User: The target is a DUF1652 domain-containing protein from Pseudomonas.

Target sequence: MISSLELRHIVETAFLPMRCVCAIAPNGSMTVQIFDQDTNREELTVTGIDVSGLVSARSIAALVMELKEDMRIRRLAPGRQERAFKG

Starting antibody Fv: VH: EVQLVESGGGLVKPGGSLRLSCAASGFTFSDYAMHWVRQTPEKRLEWVATIGLSNLIKYFPDSVKGRFTISRDNAKNSLYLQMNSLRAEDTAVYYCARIMLGYGYIPHMPMDVWGQGTTVTVSS VL: DIVMTQTPLSLSVTPGQPASISCKSSQRLLDKYGDNALNWYLQKPGQSPQLLIYYASDRDSGVPDRFSGSGSGTDFTLKISRVEAEDVGVYYCMQNLELPFTFGGGTKVEIK

Predicted structure:
Amino acid sequence: MISSLELRHIVETAFLPMRCVCAIAPNGSMTVQIFDQDTNREELTVTGIDVSGLVSARSIAALVMELKEDMRIRRLAPGRQERAFKG
Amino acid sequence: EVQLVESGGGLVKPGGSLRLSCAASGFTFSDYAMHWVRQTPEKRLEWVATIGLSNLIKYFPDSVKGRFTISRDNAKNSLYLQMNSLRAEDTAVYYCARIMLGYGYIPHMPMDVWGQGTTVTVSS
Amino acid sequence: DIVMTQTPLSLSVTPGQPASISCKSSQRLLDKYGDNALNWYLQKPGQSPQLLIYYASDRDSGVPDRFSGSGSGTDFTLKISRVEAEDVGVYYCMQNLELPFTFGGGTKVEIK
């Protein structure tokens, strides 16, 4: 059984050297935020992830793969990325 | 041409089930998160469900949580909405919609492409 | 839940004249990036909705520049500088800041 602490650790370390902040609410809702190592620019935020299905290394790896793919796709839409820092 | 086409609507009795389909074409379906949105007979729009890039990340309002399930088959460019325990208030035109690509947020970007809709009627 | 209130419920406009539609939210729609999470959709007669404006003021690709969005916080406005026959339909605002995402009740625009 993977605890909430172990889940957060696995997800957060999967994105090194980028900083990843993983928070799990009491209702089992997880938020993952991923920041650039050097600039601390927020690269991705995903809210409301249901952790009930994250019970094995395989299921957690699937989540990490989806988040990495999402980041890759967002980098291919450059105008949208620049709007994240409206001043 | 970017296109979304819904199907599977029909007449069903309260307590019944229906499965809606949404066929995507003209874009790389697997790159996009998707919504289902419904329009009631009173013409109100209501968000119904969201799915991320695979079958892992899903969101629902409390009104349908536990009764509706969303899924996708990226190999078939298809999105699905399984509706169970249907009620009269679920009567609506159901649209699938593509979530615009954007920085930092799923599911919080606008819907840039909508399908034509499929009608679900829940009546005794 | 964030309640979205649109006014007026309907609007009858002489062709070539301006139109203005209000959308008010029950709480601020400003996200952590400084963007207002407010979108405008048009549903023309017999059609599905289409995106006009996102982030309160950004026009979607292909949307004429006679459409403009403005506002911040809780008060938002969609303006059509010169209404054309093709602009007829129901206009909806939508917030996508917080789940559940919610729409305004709609404003029907007609030509008189």

Model: All structures and outcomes here are computed predictions, and no binding has been measured.

User: Numbering each chain sequentially, with H: for heavy, L: for light and no prefix for the target, what does L:Lys32 to Arg do?

Model: It is predicted to be neutral, so the start remains the reference, the best design so far. This CDR-L1 substitution keeps the positive charge, and neither version docks reliably enough to assign contacts.

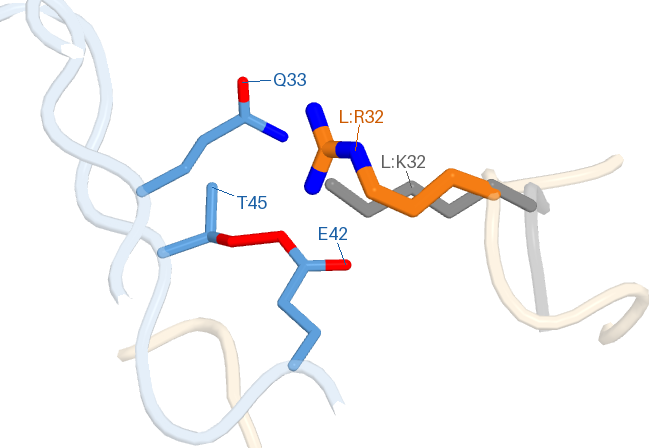
L:Lys32 to Arg, with the old side chain gray, the new one orange, and target Gln33, Glu42 and Thr45 blue. Throughout, dashed lines are the polar contacts of just the one model drawn; the discussion ignores those that don't recur across predictions.

User: What about H:Ile57 to Met, H:Leu101 to Glu and H:Ile106 to Ser?

Model: The predicted effect is negative. CDR-H2 gains a more flexible side chain and CDR-H3 trades hydrophobic residues for polar ones, but without a dependable pose the cause is unclear.

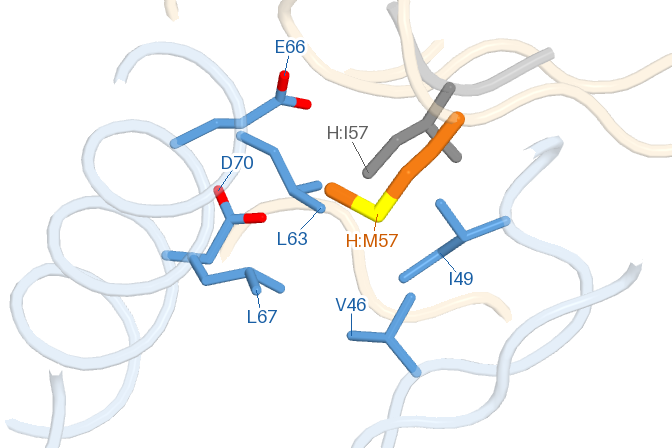
H:Ile57 to Met, with target Val46, Ile49 and Leu63.

User: And H:Ile57 to Lys, H:Gly102 to Tyr and H:Tyr103 to Gln?

Model: This design is inferior by the score. It adds charge to CDR-H2 and moves an aromatic ring one place along CDR-H3. The docking is too uncertain to explain the loss.

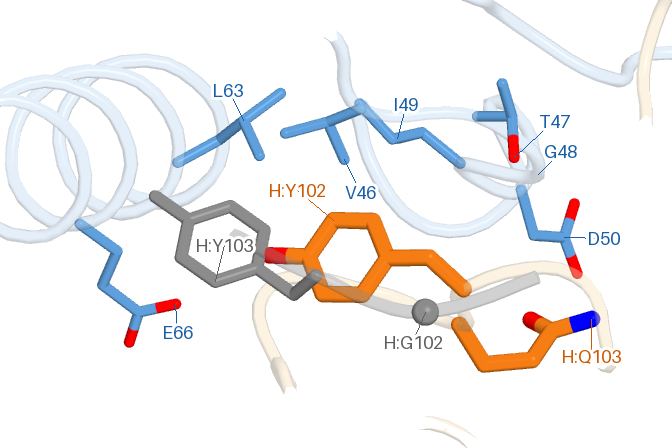
H:Tyr103 to Gln and H:Gly102 to Tyr, with target Val46, Thr47 and Ile49, the old binder overlaid on the new pose.

User: How do H:Gly102 to Tyr, L:Tyr33 to Lys and L:Asp58 to Leu fare?

Model: Predicted binding is weaker. CDR-H3 loses a flexible glycine and the light chain becomes more positive, though no trustworthy contacts link either change to the result.

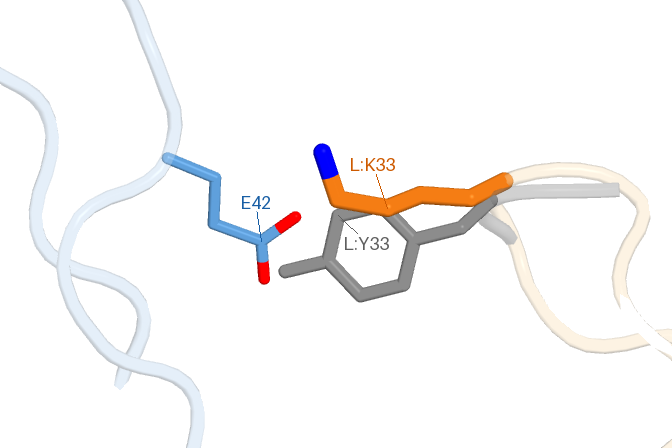
L:Tyr33 to Lys, with target Glu42, the old binder overlaid on the new pose.

User: What comes of H:Gly104 to His, L:Lys32 to Pro and L:Asp58 to Glu?

Model: Predicted binding is about the same, and the start stays the reference. Removing glycine and adding proline both restrict a loop's backbone, yet the antibody's placement remains unresolved.

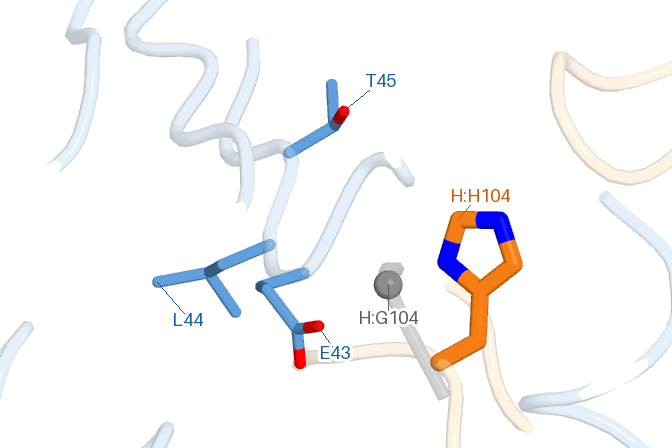
H:Gly104 to His, with target Glu43, Leu44 and Thr45.

User: What does H:Gly52 to Lys do?

Model: It is predicted to be beneficial, and this design becomes the reference. A well-defined pose appears. Where glycine offers no side chain, lysine reaches from CDR-H2 to form a salt bridge with Asp70 on a target helix. That pairing plausibly anchors the antibody, despite the like charge of Arg74 nearby.

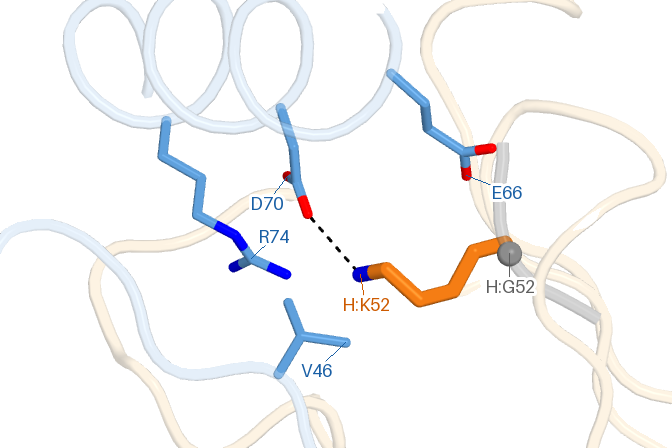
H:Gly52 to Lys, with target Val46, Glu66, Asp70 and Arg74.

User: From there, what about H:Tyr59 to Phe, H:Leu101 to Gly and H:Gly104 to Pro?

Model: The set is computed to be highly unfavorable, and the pose becomes uncertain. In the reference, H:Tyr59 lies against Thr47 and Gly48 and hydrogen-bonds to the Thr47 backbone, H:Leu101 rests on Ile73, and the H:Gly104 backbone bonds to Arg74. Phenylalanine lacks the hydroxyl, glycine removes the hydrophobic side chain, and proline constrains the loop. Any of these could be responsible.

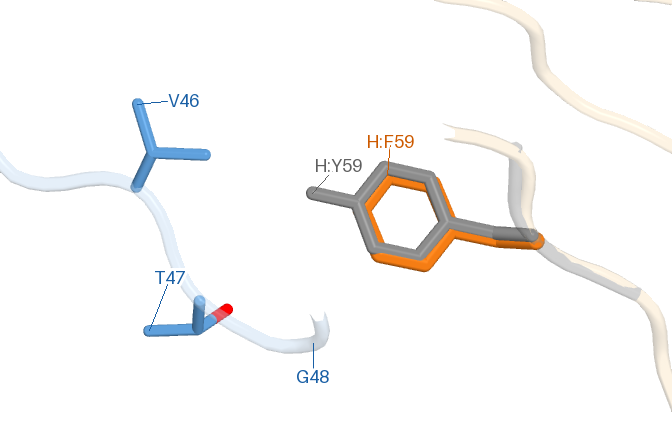
H:Tyr59 to Phe, with target Val46, Thr47 and Gly48, the variant overlaid on the earlier pose.

User: And H:Lys52 to Tyr, H:Pro107 to Glu and L:Lys32 to Arg?

Model: Predicted binding is much weaker, with no reliable placement. Tyrosine cannot replace the salt bridge from H:Lys52 to Asp70, which makes it a likely cause, though not an isolated one. In the reference, H:Pro107 has no lasting contact, while L:Lys32 touches Phe85 and pairs with Glu42 through a charge that arginine retains.

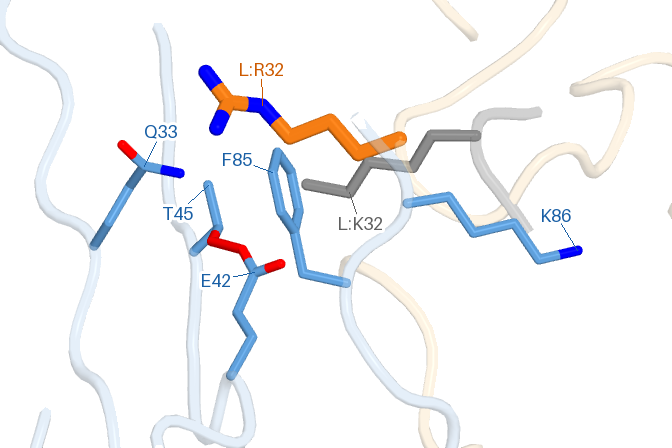
L:Lys32 to Arg, with target Glu42 and Phe85.

User: What happens with H:Ser54 to Thr, H:Ile99 to Glu and H:Pro107 to Glu?

Model: This design is far superior by the score and becomes the reference, carrying all three forward with H:Lys52. Unlike the proline, H:Glu107 in CDR-H3 lies along the target strand at Thr45, Val46 and Thr47. It hydrogen-bonds to the side chain and backbone of Thr47, and its own backbone bonds to Arg74. H:Thr54 keeps serine's hydrogen bonds to Glu66 and adds packing there, while H:99 makes no persistent contact either way.

Elsewhere, H:Leu101 gains Ala77, H:Tyr103 gains Arg83, and the H:Ile106 backbone bonds to Arg74. H:Tyr105 leaves Thr45, and L:Tyr55 and L:Asp58 leave Arg80. The new strand contacts may contribute, but this design cannot divide the credit.

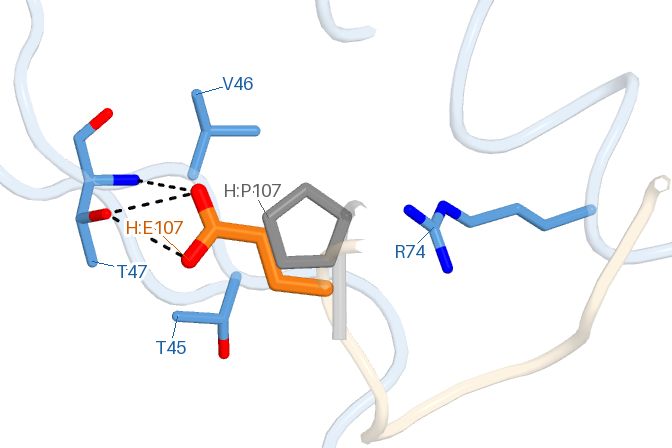
H:Pro107 to Glu, with target Thr45, Val46, Thr47 and Arg74.

User: How about H:Asp31 to His, H:Thr54 to Arg and H:Glu107 to Val?

Model: The predicted effect is strongly negative, and the docking loses definition. H:Asp31 in CDR-H1 gives up the charge that pairs with Arg72, arginine may be too large for threonine's fit against Glu66, and valine's side chain cannot hydrogen-bond to Thr47. Each is a possible cause.

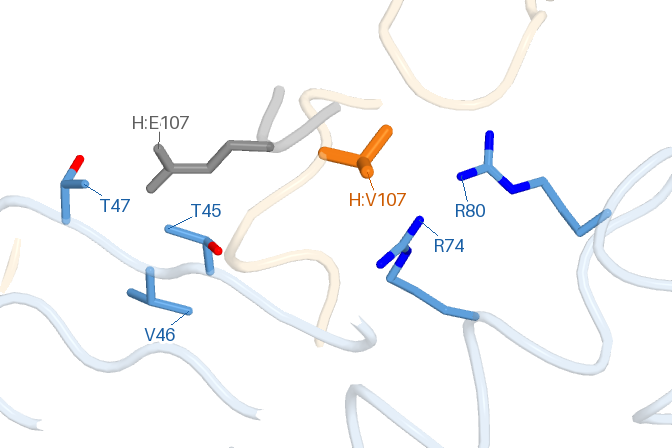
H:Glu107 to Val, with target Thr45, Val46, Thr47 and Arg74.

User: What about H:Asp31 to Glu, H:Tyr103 to Asn and L:Asp35 to Tyr?

Model: Together they are predicted to be neutral, so the reference stands. Like aspartate, H:Glu31 pairs with Arg72 and touches Ile73, close to the like-charged Glu69. H:Asn103 loses tyrosine's packing against Gly79, Arg80 and Arg83 and its hydrogen bonds to Arg83. That arginine also loses the L:Asp35 salt bridge and contact with L:Tyr55, while H:Ile57 gains Glu66. The contacts around Arg83 therefore seem dispensable, however convincing they look.

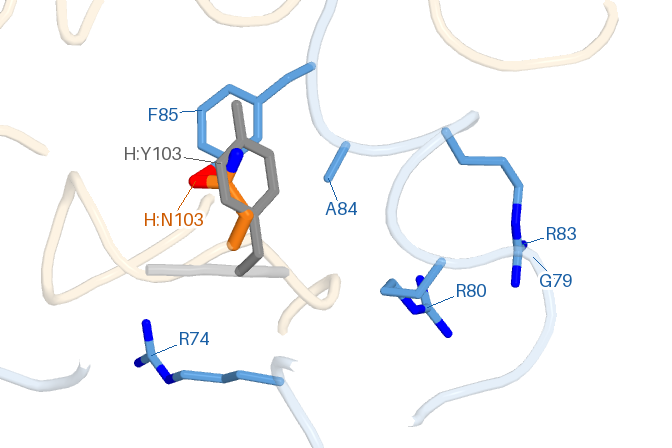
H:Tyr103 to Asn, with target Gly79, Arg80 and Arg83.

User: And H:Leu56 to Val?

Model: Predicted binding is essentially unchanged, and leucine stays. The shorter valine still meets Ala62 and Leu63 on the target helix, and neighboring H:Ile57 picks up Glu66. Either aliphatic side chain appears sufficient for this patch.

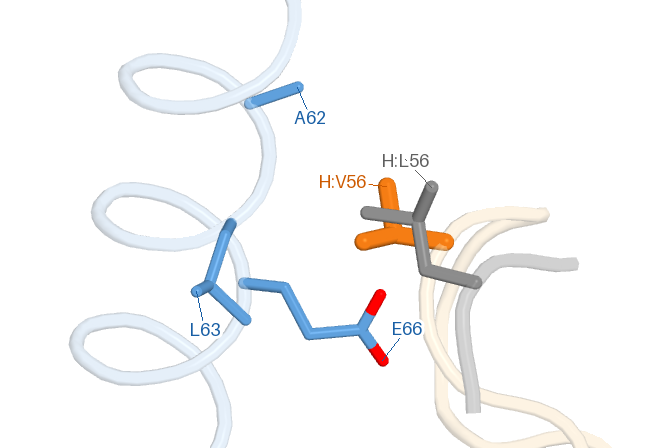
H:Leu56 to Val, with target Ala62, Leu63 and Glu66.

User: What do H:Leu56 to Tyr, H:Glu107 to Arg and L:Tyr55 to Arg do?

Model: They are predicted to be highly deleterious. H:Arg107 keeps only the Thr45 contact, losing the bonds to Thr47 and Arg74. H:Tyr56 retains Ala62 but not Leu63, and L:Arg55 merely grazes the Arg83 region where tyrosine rests. H:Lys52 also loses Val46, H:Tyr103 its packing with Arg83, and H:Ile106 its bond to Arg74. Added positive charge probably suits this arginine-rich surface poorly, although the effects cannot be separated.

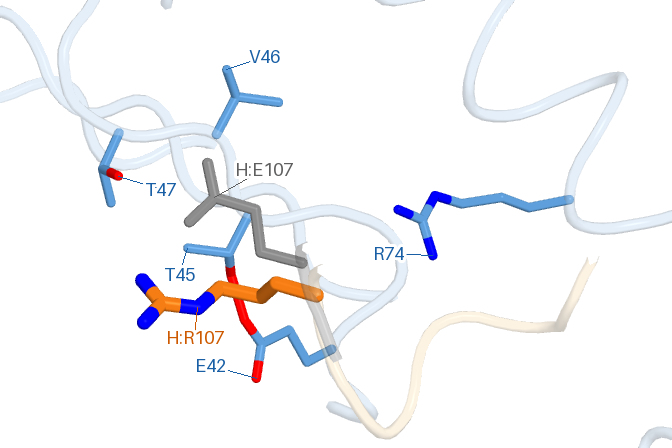
H:Glu107 to Arg, with target Thr45, Thr47 and Arg74.

User: How do H:Ile57 to Asn, H:Tyr105 to His and L:Tyr55 to Arg fare?

Model: The design is far inferior by the score. H:Ile57 sits against Val46, Ile49 and Leu63, a hydrophobic patch between strand and helix, whereas polar asparagine only skims the strand. H:His105 keeps tyrosine's contact with Glu42, but L:Arg55 lets go of Arg83.

The pose shifts, giving CDR-H3 new contacts with Pro78 and Thr45 while H:Lys52 loses Asp70 and Val46, and H:Leu53 its backbone bond to Glu66. Poorer packing at H:57 may unseat CDR-H2, though the other substitutions could contribute.

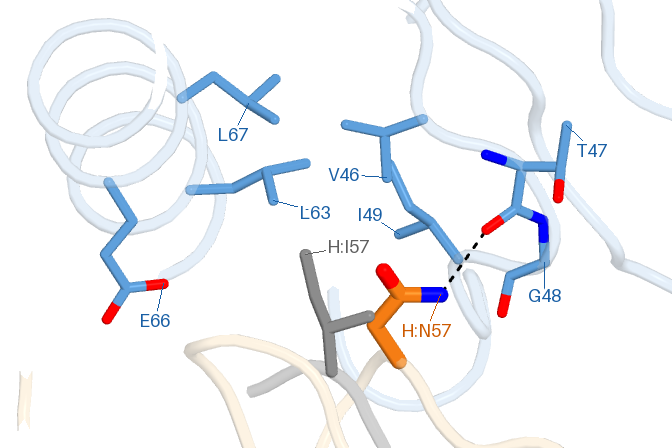
H:Ile57 to Asn, with target Val46, Ile49 and Leu63.

User: What about H:Leu53 to His, H:Tyr59 to Ser and H:Ile106 to Asp?

Model: Predicted binding is far weaker, and no clear pose emerges. In the reference, H:Leu53 lies along Glu66, Glu69 and Asp70, and H:Tyr59 covers Thr47 and Gly48. Histidine may fit the helix less well, and serine is probably too short to replace the ring. H:Ile106 bonds to Arg74 through its backbone, so that contact says little about aspartate.

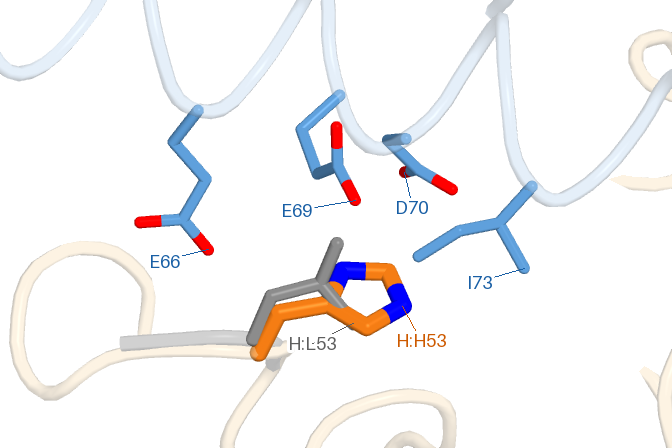
H:Leu53 to His, with target Glu66, Glu69, Asp70 and Ile73.

User: And H:Lys52 to Arg, H:Leu56 to Phe and H:Tyr103 to Gln?

Model: This combination is computed to be unfavorable. H:Arg52 preserves the Asp70 salt bridge but loses Val46. H:Phe56 leaves Ala62, keeps Leu63 and reaches Ile49, Gly53 and Leu54. H:Gln103 turns to Ala77, and Arg83 loses L:Tyr55 and L:Asp58. Since the design with H:Asn103 tolerates similar losses around Arg83, the larger CDR-H2 residues are the likelier cause.

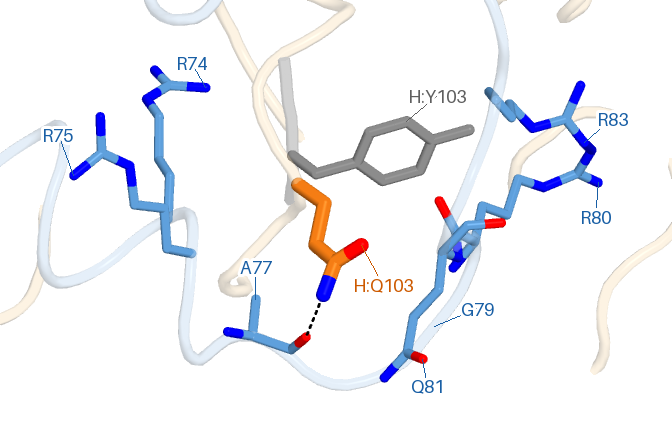
H:Tyr103 to Gln, with target Ala77, Gly79, Arg80 and Arg83.

User: What does H:Glu107 to Tyr do?

Model: Its predicted effect is negative. Tyrosine keeps Thr45 and the backbone bond to Arg74, but loses Val46 and Thr47, hydrogen bonds included. H:Ile106 also parts from Arg74, and L:Tyr55 from Arg83. This single substitution supports a role for glutamate itself, probably because its carboxylate accepts hydrogen bonds from Thr47 in a geometry the ring cannot match.

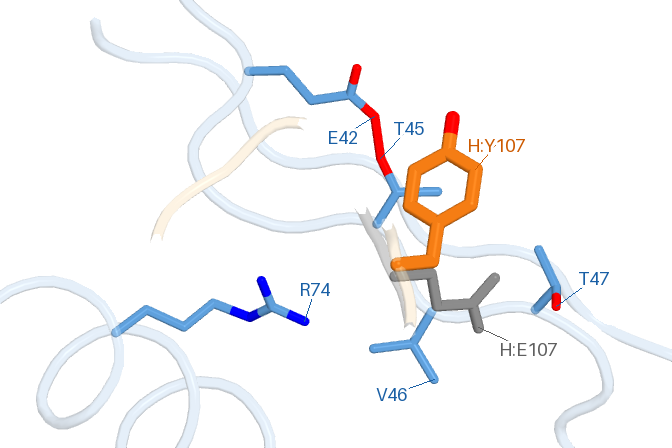
H:Glu107 to Tyr, with target Thr45, Val46, Thr47 and Arg74.

User: And H:Ile57 to Phe?

Model: It is predicted to be strongly deleterious. The ring retains Ile49 and Leu63 and adds Glu66 and Leu67, but gives up Val46, while H:Leu56 loses Leu63. A new backbone bond between H:Gly104 and Thr45 does not compensate. The patch seems to select for shape as well as hydrophobicity, preferring the smaller, branched isoleucine.

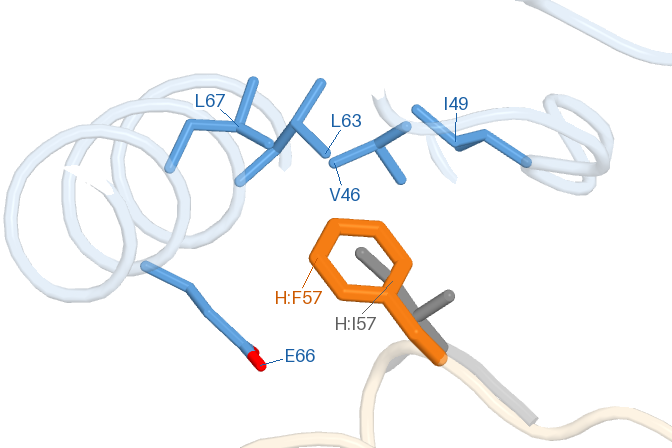
H:Ile57 to Phe, with target Val46, Ile49, Leu63, Glu66 and Leu67.

User: Which design is best overall, and what does this target want from a binder?

Model: The best carries H:Gly52 to Lys, H:Ser54 to Thr, H:Ile99 to Glu and H:Pro107 to Glu. Its predicted binding is much stronger than the start's, and its interface is confidently modelled.

Final sequence: VH: EVQLVESGGGLVKPGGSLRLSCAASGFTFSDYAMHWVRQTPEKRLEWVATIKLTNLIKYFPDSVKGRFTISRDNAKNSLYLQMNSLRAEDTAVYYCAREMLGYGYIEHMPMDVWGQGTTVTVSS VL: DIVMTQTPLSLSVTPGQPASISCKSSQRLLDKYGDNALNWYLQKPGQSPQLLIYYASDRDSGVPDRFSGSGSGTDFTLKISRVEAEDVGVYYCMQNLELPFTFGGGTKVEIK

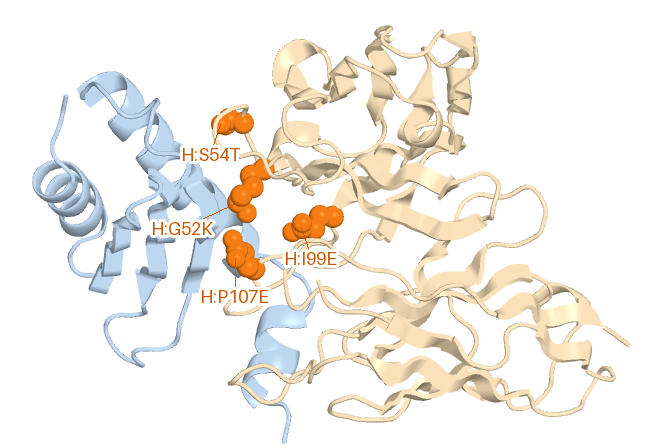
The final complex, with the target pale blue, the binder pale orange, and side chains that differ from the start as orange spheres.

The predictions favor a binder that grips both the strand from Thr45 to Ile49 and the helix from Ala62 to Arg74. Single substitutions give the clearest preferences: lysine at H:52 to pair with Asp70, isoleucine at H:57 to fit Val46, Ile49 and Leu63, and glutamate at H:107 to hydrogen-bond with Thr47. Leucine or valine serves at H:56.

Combined substitutions suggest, less firmly, keeping leucine at H:53, a small hydroxyl residue at H:54, tyrosine at H:59, leucine at H:101 and an acid at H:31 facing Arg72. The contacts of H:Tyr103 and L:Asp35 around Arg83 appear more expendable.

The predictions disfavor phenylalanine at H:57 and tyrosine at H:107. They also disfavor combinations that remove the positive charge at H:52, make H:57 polar, or put valine or arginine at H:107.